# Designing a nanobody against a bacterial DNA-binding protein

The target is a bacterial DNA-binding protein, with this sequence: MSIPESVFTRLSAELPPVVARAAVPRLLGGLISAGTLANEDSAGTGPAGRFYLGKKAAYEREALVAWLRDRLSASKKAKPGRREAA

The starting nanobody, numbered sequentially along its chain, is: QVQLAESGGGLVQAGGSLRLSCAASGRADEIYGEGWFRQAPGKERDFVAGIFIEIRLTYYADSVKGRFTITRDNYKNTLYLQMDSLKPEDTAVYYCKGSRSSDNDDDGADVWGQGTLVTVSS

Modelled complex:
């Protein structure tokens, strides 16, 4: 299943300007867990410009949506598996 | 636990209309997204329509846009699919899906109903 591009445009319009990591599952319809974001941030592959409100991780809306667009596009196809030498 | 129960399927002539319902019970307040999928005989399960519940954003597969309308009664925790201008190609088992978090959250992420058959005759 692919998410229509218009969904990302509407998310950019409808999400709060700053989104706490803990609120992401609720606001994004369960597509992304807070745990996934924590793991991605730890691996350096999370939304750009993550910052903190006290001890709570947060994202600017535009960065979160851009990250989501890239993640959902990339999850459709990994690179072909490594060739096994015969 | 969350349970989803579809109803409203049946036999309808081409050009006709049906309304499907999906009642969520149990811990339904933990569902953040919902959708309708369908599976025609011999085919894979295809996306039909979805909703992000909190922000009330709806979206549709191109094949049904303009003919189908997804709505939700948040008070009753019931998802609806109004299907108008039905075509024989819409014949399928229709499934309701509820999502609580990302795909990586195995046990609590997605719940599916048992399906309801829609047959559209010419």

Every structure and binding outcome here is a computational prediction, not a measurement.

## CDR1 and the target surface

Problem: Trial 1 makes Y32T in the binder's CDR1. What happens when a small polar side chain replaces an aromatic one?

Solution: Predicted affinity falls sharply. Y32 lies across the target's P25, R26, G29 and G30, while T32 rests against R26 and G29 and hydrogen-bonds to the backbone of P25 and G30. The pose shifts: binder D103 gains a backbone hydrogen bond with target G35, but binder G33 loses its own with G29, and binder Y59 leaves target P4. The new bonds apparently cannot replace the ring's broad cover, and the starting design remains the baseline.

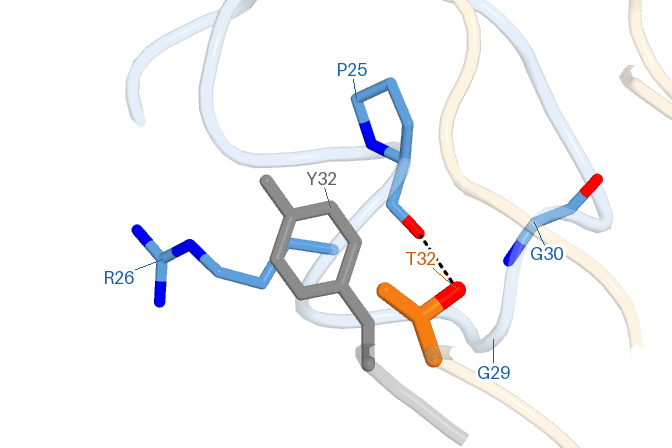
Y32T beside target P25, R26, G29 and G30, with the old side chain gray, the new one orange and target residues blue. In every panel, a dashed line is a polar contact in that particular model; some don't hold up in repeat predictions, and the text doesn't count them.

Problem: Trial 2 tries Y32K. How does a long, charged side chain fare here?

Solution: The modelled interface deteriorates, though less severely. K32 keeps the target's R26 and G29 but gives up P25 and G30, and the D103 bond to G35 reappears. Lysine also brings positive charge near an arginine. Both substitutions suggest that this patch prefers a flat ring, and Y32 stays.

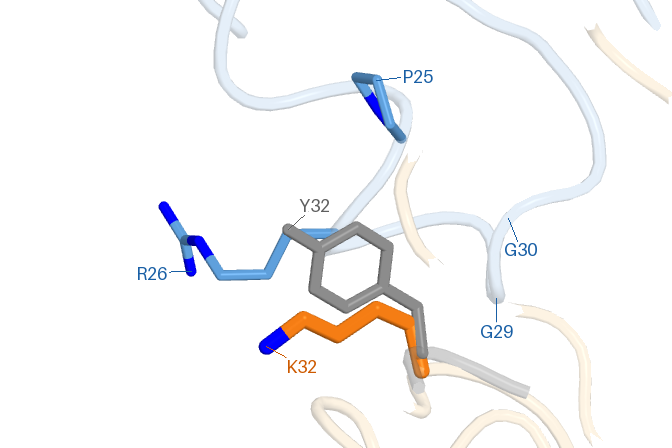
Y32K with target P25, R26, G29 and G30.

Problem: Trial 3 makes G33I, next along CDR1. What does adding a branched side chain do?

Solution: It brings a large predicted loss. Binder G33 forms a backbone-to-backbone hydrogen bond with target G29, whereas the variant cannot be placed on the target with confidence. Backbones this close probably leave little room for isoleucine, so glycine is kept.

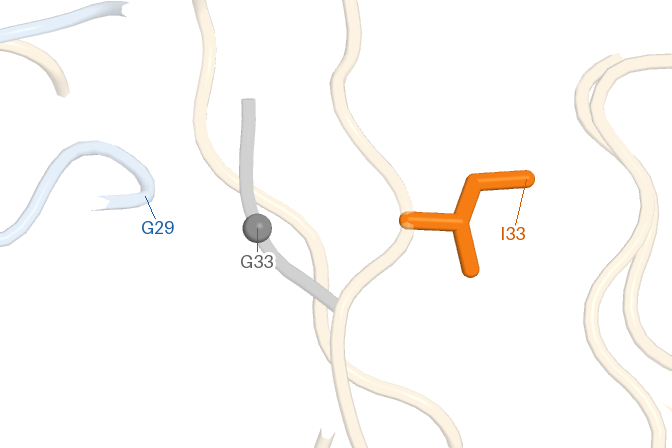
G33I near target G29, with the variant laid onto the earlier design's pose.

## The CDR3 and CDR2 sides of the interface

Problem: Trial 4 makes G108I in CDR3. How does this glycine respond to the same substitution?

Solution: Predicted affinity is about unchanged. G108 has no consistent contact with the target, while I108 reaches its loop residues G30 and S33. However, the pose shifts and binder T58 loses a backbone hydrogen bond to target R10. The gain and loss may cancel, and the baseline stands.

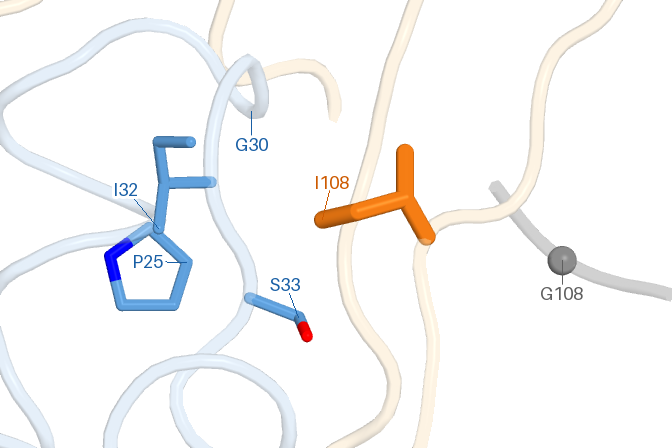
G108I with target P25, G30, I32 and S33, the old binder laid onto the new pose.

Problem: Trial 5 makes L57I in CDR2. Does it matter where a hydrophobic side chain branches?

Solution: The modelled interface holds roughly level. L57 sits against V7, R10 and L11 on a target helix, and I57 keeps R10 and L11. As the pose shifts, binder I55 meets target L27 and D103 bonds to the G35 backbone, while the bond from T58 to R10 disappears. This looks like an even exchange, and the mutation is not adopted.

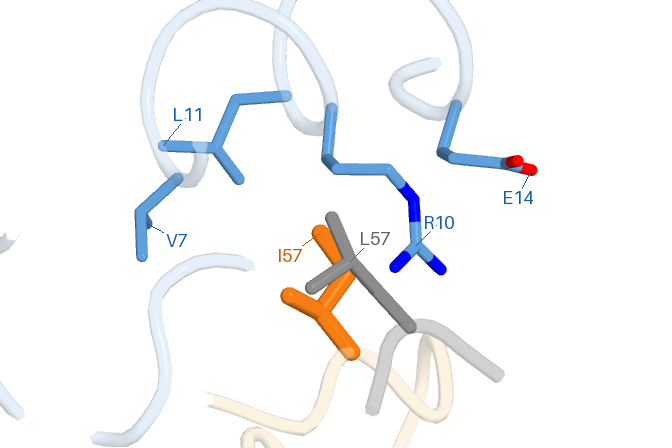
L57I with target V7, R10, L11 and E14.

Problem: Trial 6 combines L57I/D106Y/G108I, adding a second CDR3 mutation to the two just seen. What do they do together?

Solution: Predicted affinity rises, and this design becomes the baseline. D106 has no stable target contact, but Y106 lies against the target's G35 and makes a backbone hydrogen bond to S33. I108 again reaches G30 and S33, and I57 keeps R10 and L11. The shifted pose brings I55 to L27 and costs T58 its bond to R10.

Since the other two mutations are neutral separately, it is tempting to credit D106Y. It is never tested alone, however, so the gain belongs to the combination.

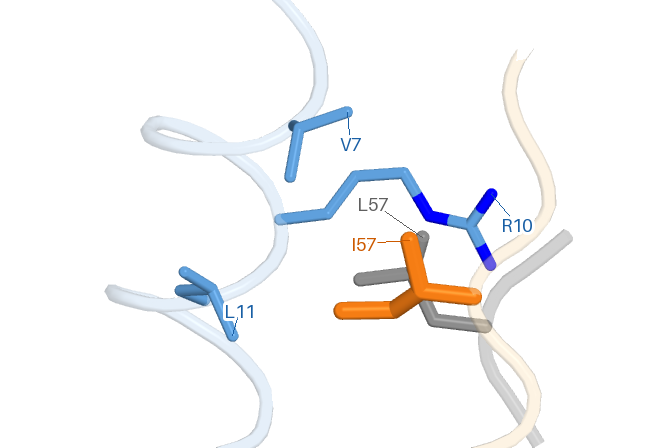
L57I, one of the three mutations, with target V7, R10 and L11.

Problem: Trial 7 makes D105V in CDR3. What follows from trading this charge for a hydrophobic group?

Solution: There is no clear predicted change. D105 only brushes the target's P25, A34 and G35, and V105 makes no lasting contact. A hydrophobic group presumably offers little unless it is buried, and D105 stays.

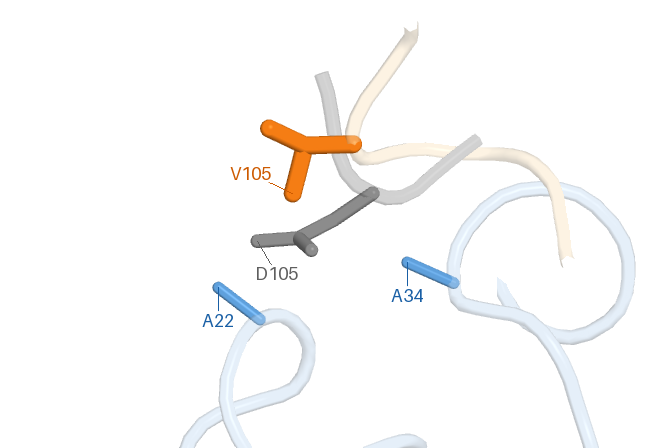
D105V with target A22 and A34.

## Side-chain size and charge across the three loops

Problem: Trial 8 makes I55Y in CDR2. How does an aromatic ring compare with isoleucine?

Solution: The modelled interface deteriorates badly. I55 rests on the target's L27, but with tyrosine no reliable binding arrangement emerges. The rigid ring and its polar hydroxyl may fit poorly where an aliphatic side chain suits the target's leucine. The baseline is retained.

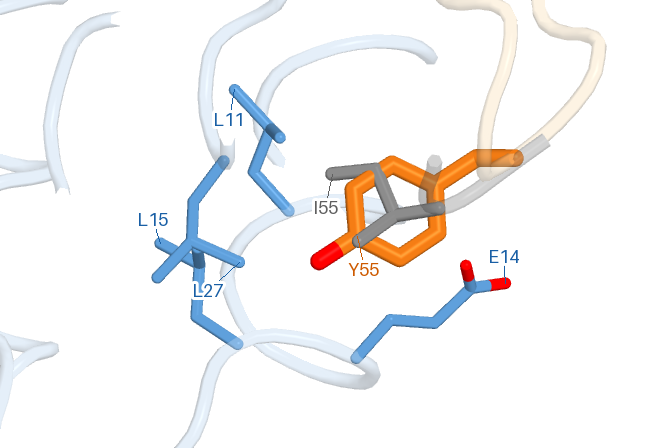
I55Y with target L11, E14, L15 and L27.

Problem: Trial 9 returns to CDR1 with G33S. What does a much smaller addition than isoleucine do?

Solution: Predicted affinity drops steeply. In this baseline G33 only grazes target G29, whereas S33 of the binder presses against it and hydrogen-bonds to its backbone. The contacts look richer, so they do not explain the loss. Taken with G33I, the result suggests a need for glycine's small size or backbone flexibility, and G33 stays.

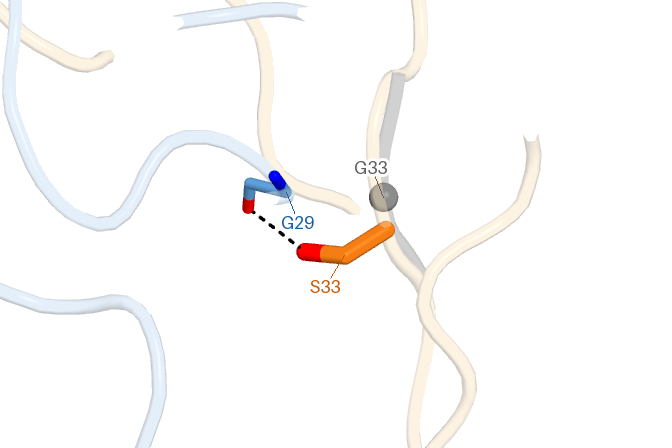
G33S beside target G29.

Problem: Trial 10 makes Y106F in CDR3. What is the hydroxyl worth?

Solution: Predicted affinity barely moves. Y106 contacts the target's G35 and has a backbone hydrogen bond to S33. F106 lies against A34 and G35 and bonds backbone to backbone with G35. The ring and main chain seem able to serve without the hydroxyl, but with no advantage to the change, Y106 remains.

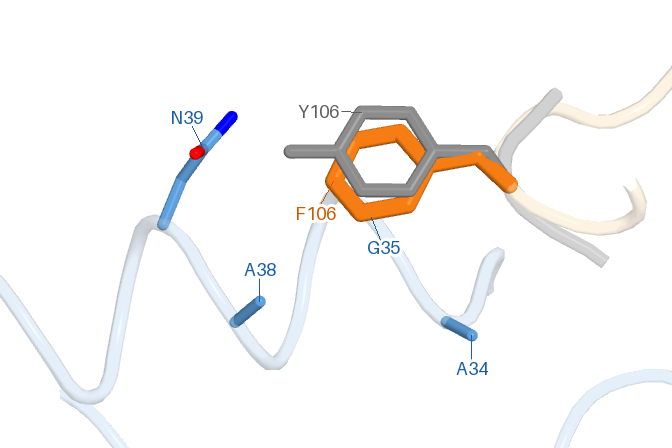
Y106F with target A34, G35, A38 and N39.

Problem: Trial 11 makes F52L in CDR2. What happens when this ring becomes a smaller aliphatic group?

Solution: The modelled interface is about as good as before. F52 spans the target's V7, L11, L28, G29 and L31, while L52 touches just L28 and L31. Those leucines may be the partners that matter most, since the shorter reach costs nothing evident. The baseline keeps F52.

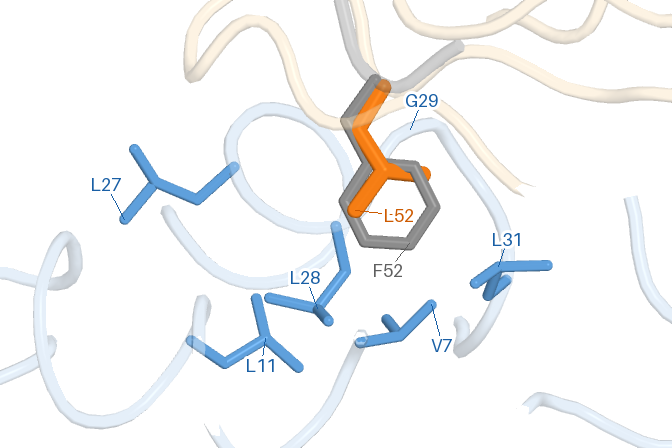
F52L with target V7, L11, L27, L28, G29 and L31.

Problem: Trial 12 makes T58I/Y59K/D110W, the first two in CDR2 and the third in CDR3. How does this set fare?

Solution: The result is a large predicted loss, and all three are dropped. In the baseline, T58 and D110 have no regular target contact, while Y59 covers the target's I3, P4 and V7. The variant has no dependable modelled placement. Putting a charge on that hydrophobic patch is a plausible cause, but the trial cannot separate Y59K from its companions.

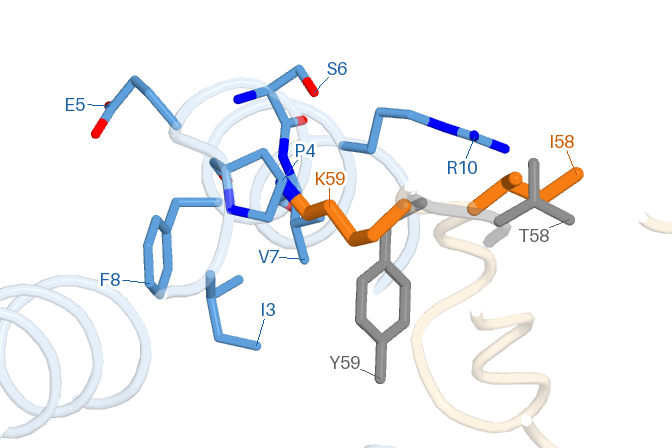
T58I and Y59K with target I3, P4, E5, S6, V7, F8 and R10, the variant laid onto the earlier design's pose.

Problem: Trial 13 makes S101Y in CDR3. What does a large ring do in place of this serine?

Solution: Predicted affinity falls a long way. S101 just skims the target's P25, while Y101 lies against it and hydrogen-bonds to the backbone of A22. Elsewhere, binder Y32 loses P25, F52 loses G29 and Y59 loses P4. The new ring seems to compete with Y32 and unsettle established contacts, so S101 is kept.

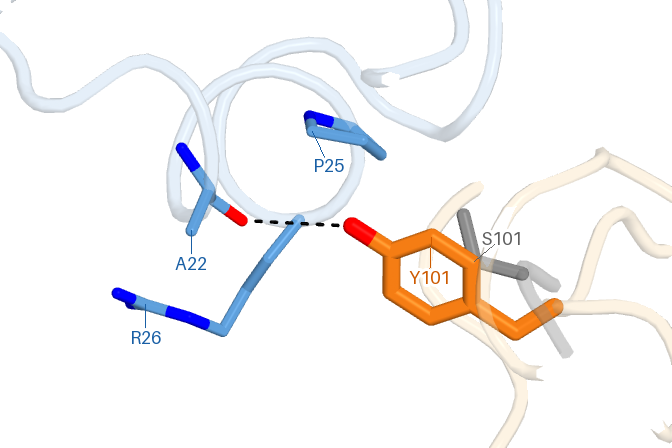
S101Y with target A22, P25 and R26.

## CDR2 and the target's leucines

Problem: Trial 14 makes I55L. How does an isomer of the original residue behave?

Solution: The modelled interface improves, giving a new baseline. I55 contacts the target's L27, whereas L55 reaches E14 and L15 as well. Binder I108 also picks up target P25. Leucine branches farther from the backbone, which probably lets it extend across this surface without the rigid bulk of tyrosine.

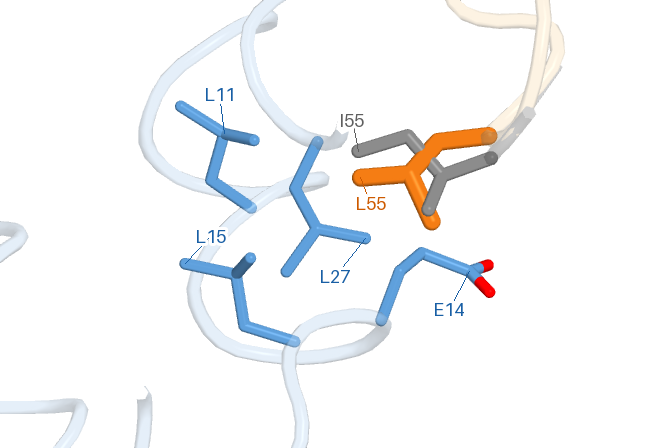
I55L with target L11, E14, L15 and L27.

Problem: Trial 15 repeats F52L, now with L55 in place. Does the background matter?

Solution: This time there is a predicted gain, and L52 joins the baseline. It gives up F52's contacts with target V7 and L11 but holds L28, L31 and G29, the last of which it missed in trial 11. I108 loses P25. The contacts alone do not explain the gain, though the two binder leucines may fit together better. Only position 55 differs between these trials, so a neutral mutation can be worth retesting after a nearby change.

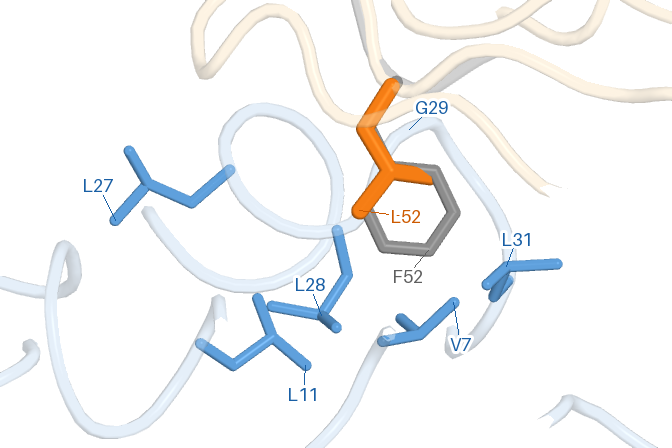
F52L in the L55 background, with target V7, L11, L27, L28, G29 and L31.

Problem: Trial 16 makes I57N. What does a polar side chain of similar size do here?

Solution: Predicted affinity falls heavily. In the baseline I57 sits against the target's V7, R10 and L11, and with asparagine the model finds no convincing complex. Leucine and isoleucine both suit this position, which suggests that an amide is a poor partner for the helix's nonpolar face. I57 stays.

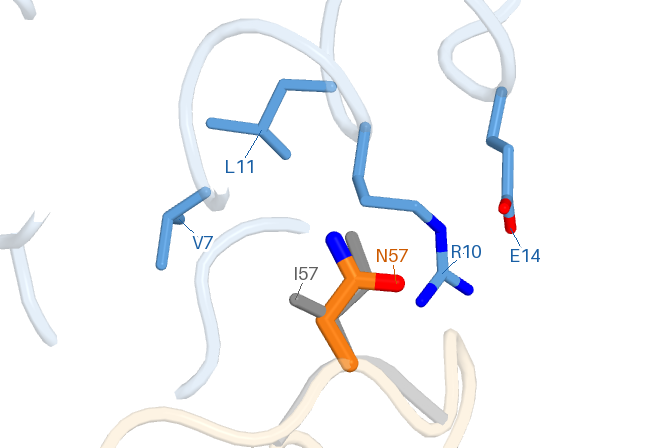
I57N with target V7, R10, L11 and E14, the variant laid onto the earlier design's pose.

## What this target wants from a binder

The best design comes from trial 15 and carries F52L/I55L/L57I/D106Y/G108I. Its predicted affinity is far above that of the start, and its interface is modelled with confidence.

Its sequence is: QVQLAESGGGLVQAGGSLRLSCAASGRADEIYGEGWFRQAPGKERDFVAGILIELRITYYADSVKGRFTITRDNYKNTLYLQMDSLKPEDTAVYYCKGSRSSDNDYDIADVWGQGTLVTVSS

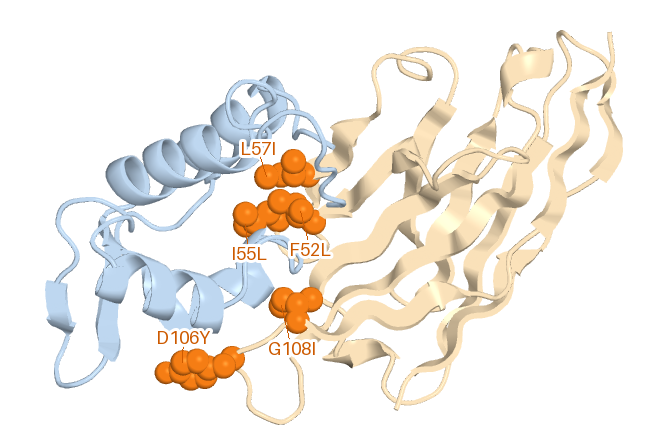
The final complex, with the target pale blue, the binder pale orange and side chains that differ from the start as orange spheres.

The predictions favor a largely aliphatic CDR2. Binder L52 meets the target's L28, G29 and L31, L55 meets L15 and L27, and I57 meets V7, R10 and L11. Alongside them, binder Y59 covers target I3, P4 and V7, and framework F47 touches M1. Binder E54 contacts L27 and forms a salt bridge with R26. Neither F47 nor E54 is varied, so their importance is untested.

In CDR1, the predictions favor tyrosine at 32, over the target's P25, R26 and G29, followed by glycine at 33. In CDR3, they favor a ring at 106, where tyrosine and phenylalanine do about equally well, together with I108 against target G30 and S33. Y106 lies on G35 and A38 and makes backbone hydrogen bonds with S33 and G35.

The models argue against threonine or lysine at binder position 32, added side chains at 33, tyrosine at 55 or 101, asparagine at 57, and the T58I/Y59K/D110W combination. Overall they favor well-fitted nonpolar side chains, and an extra hydrogen bond does not make up for disturbing that fit.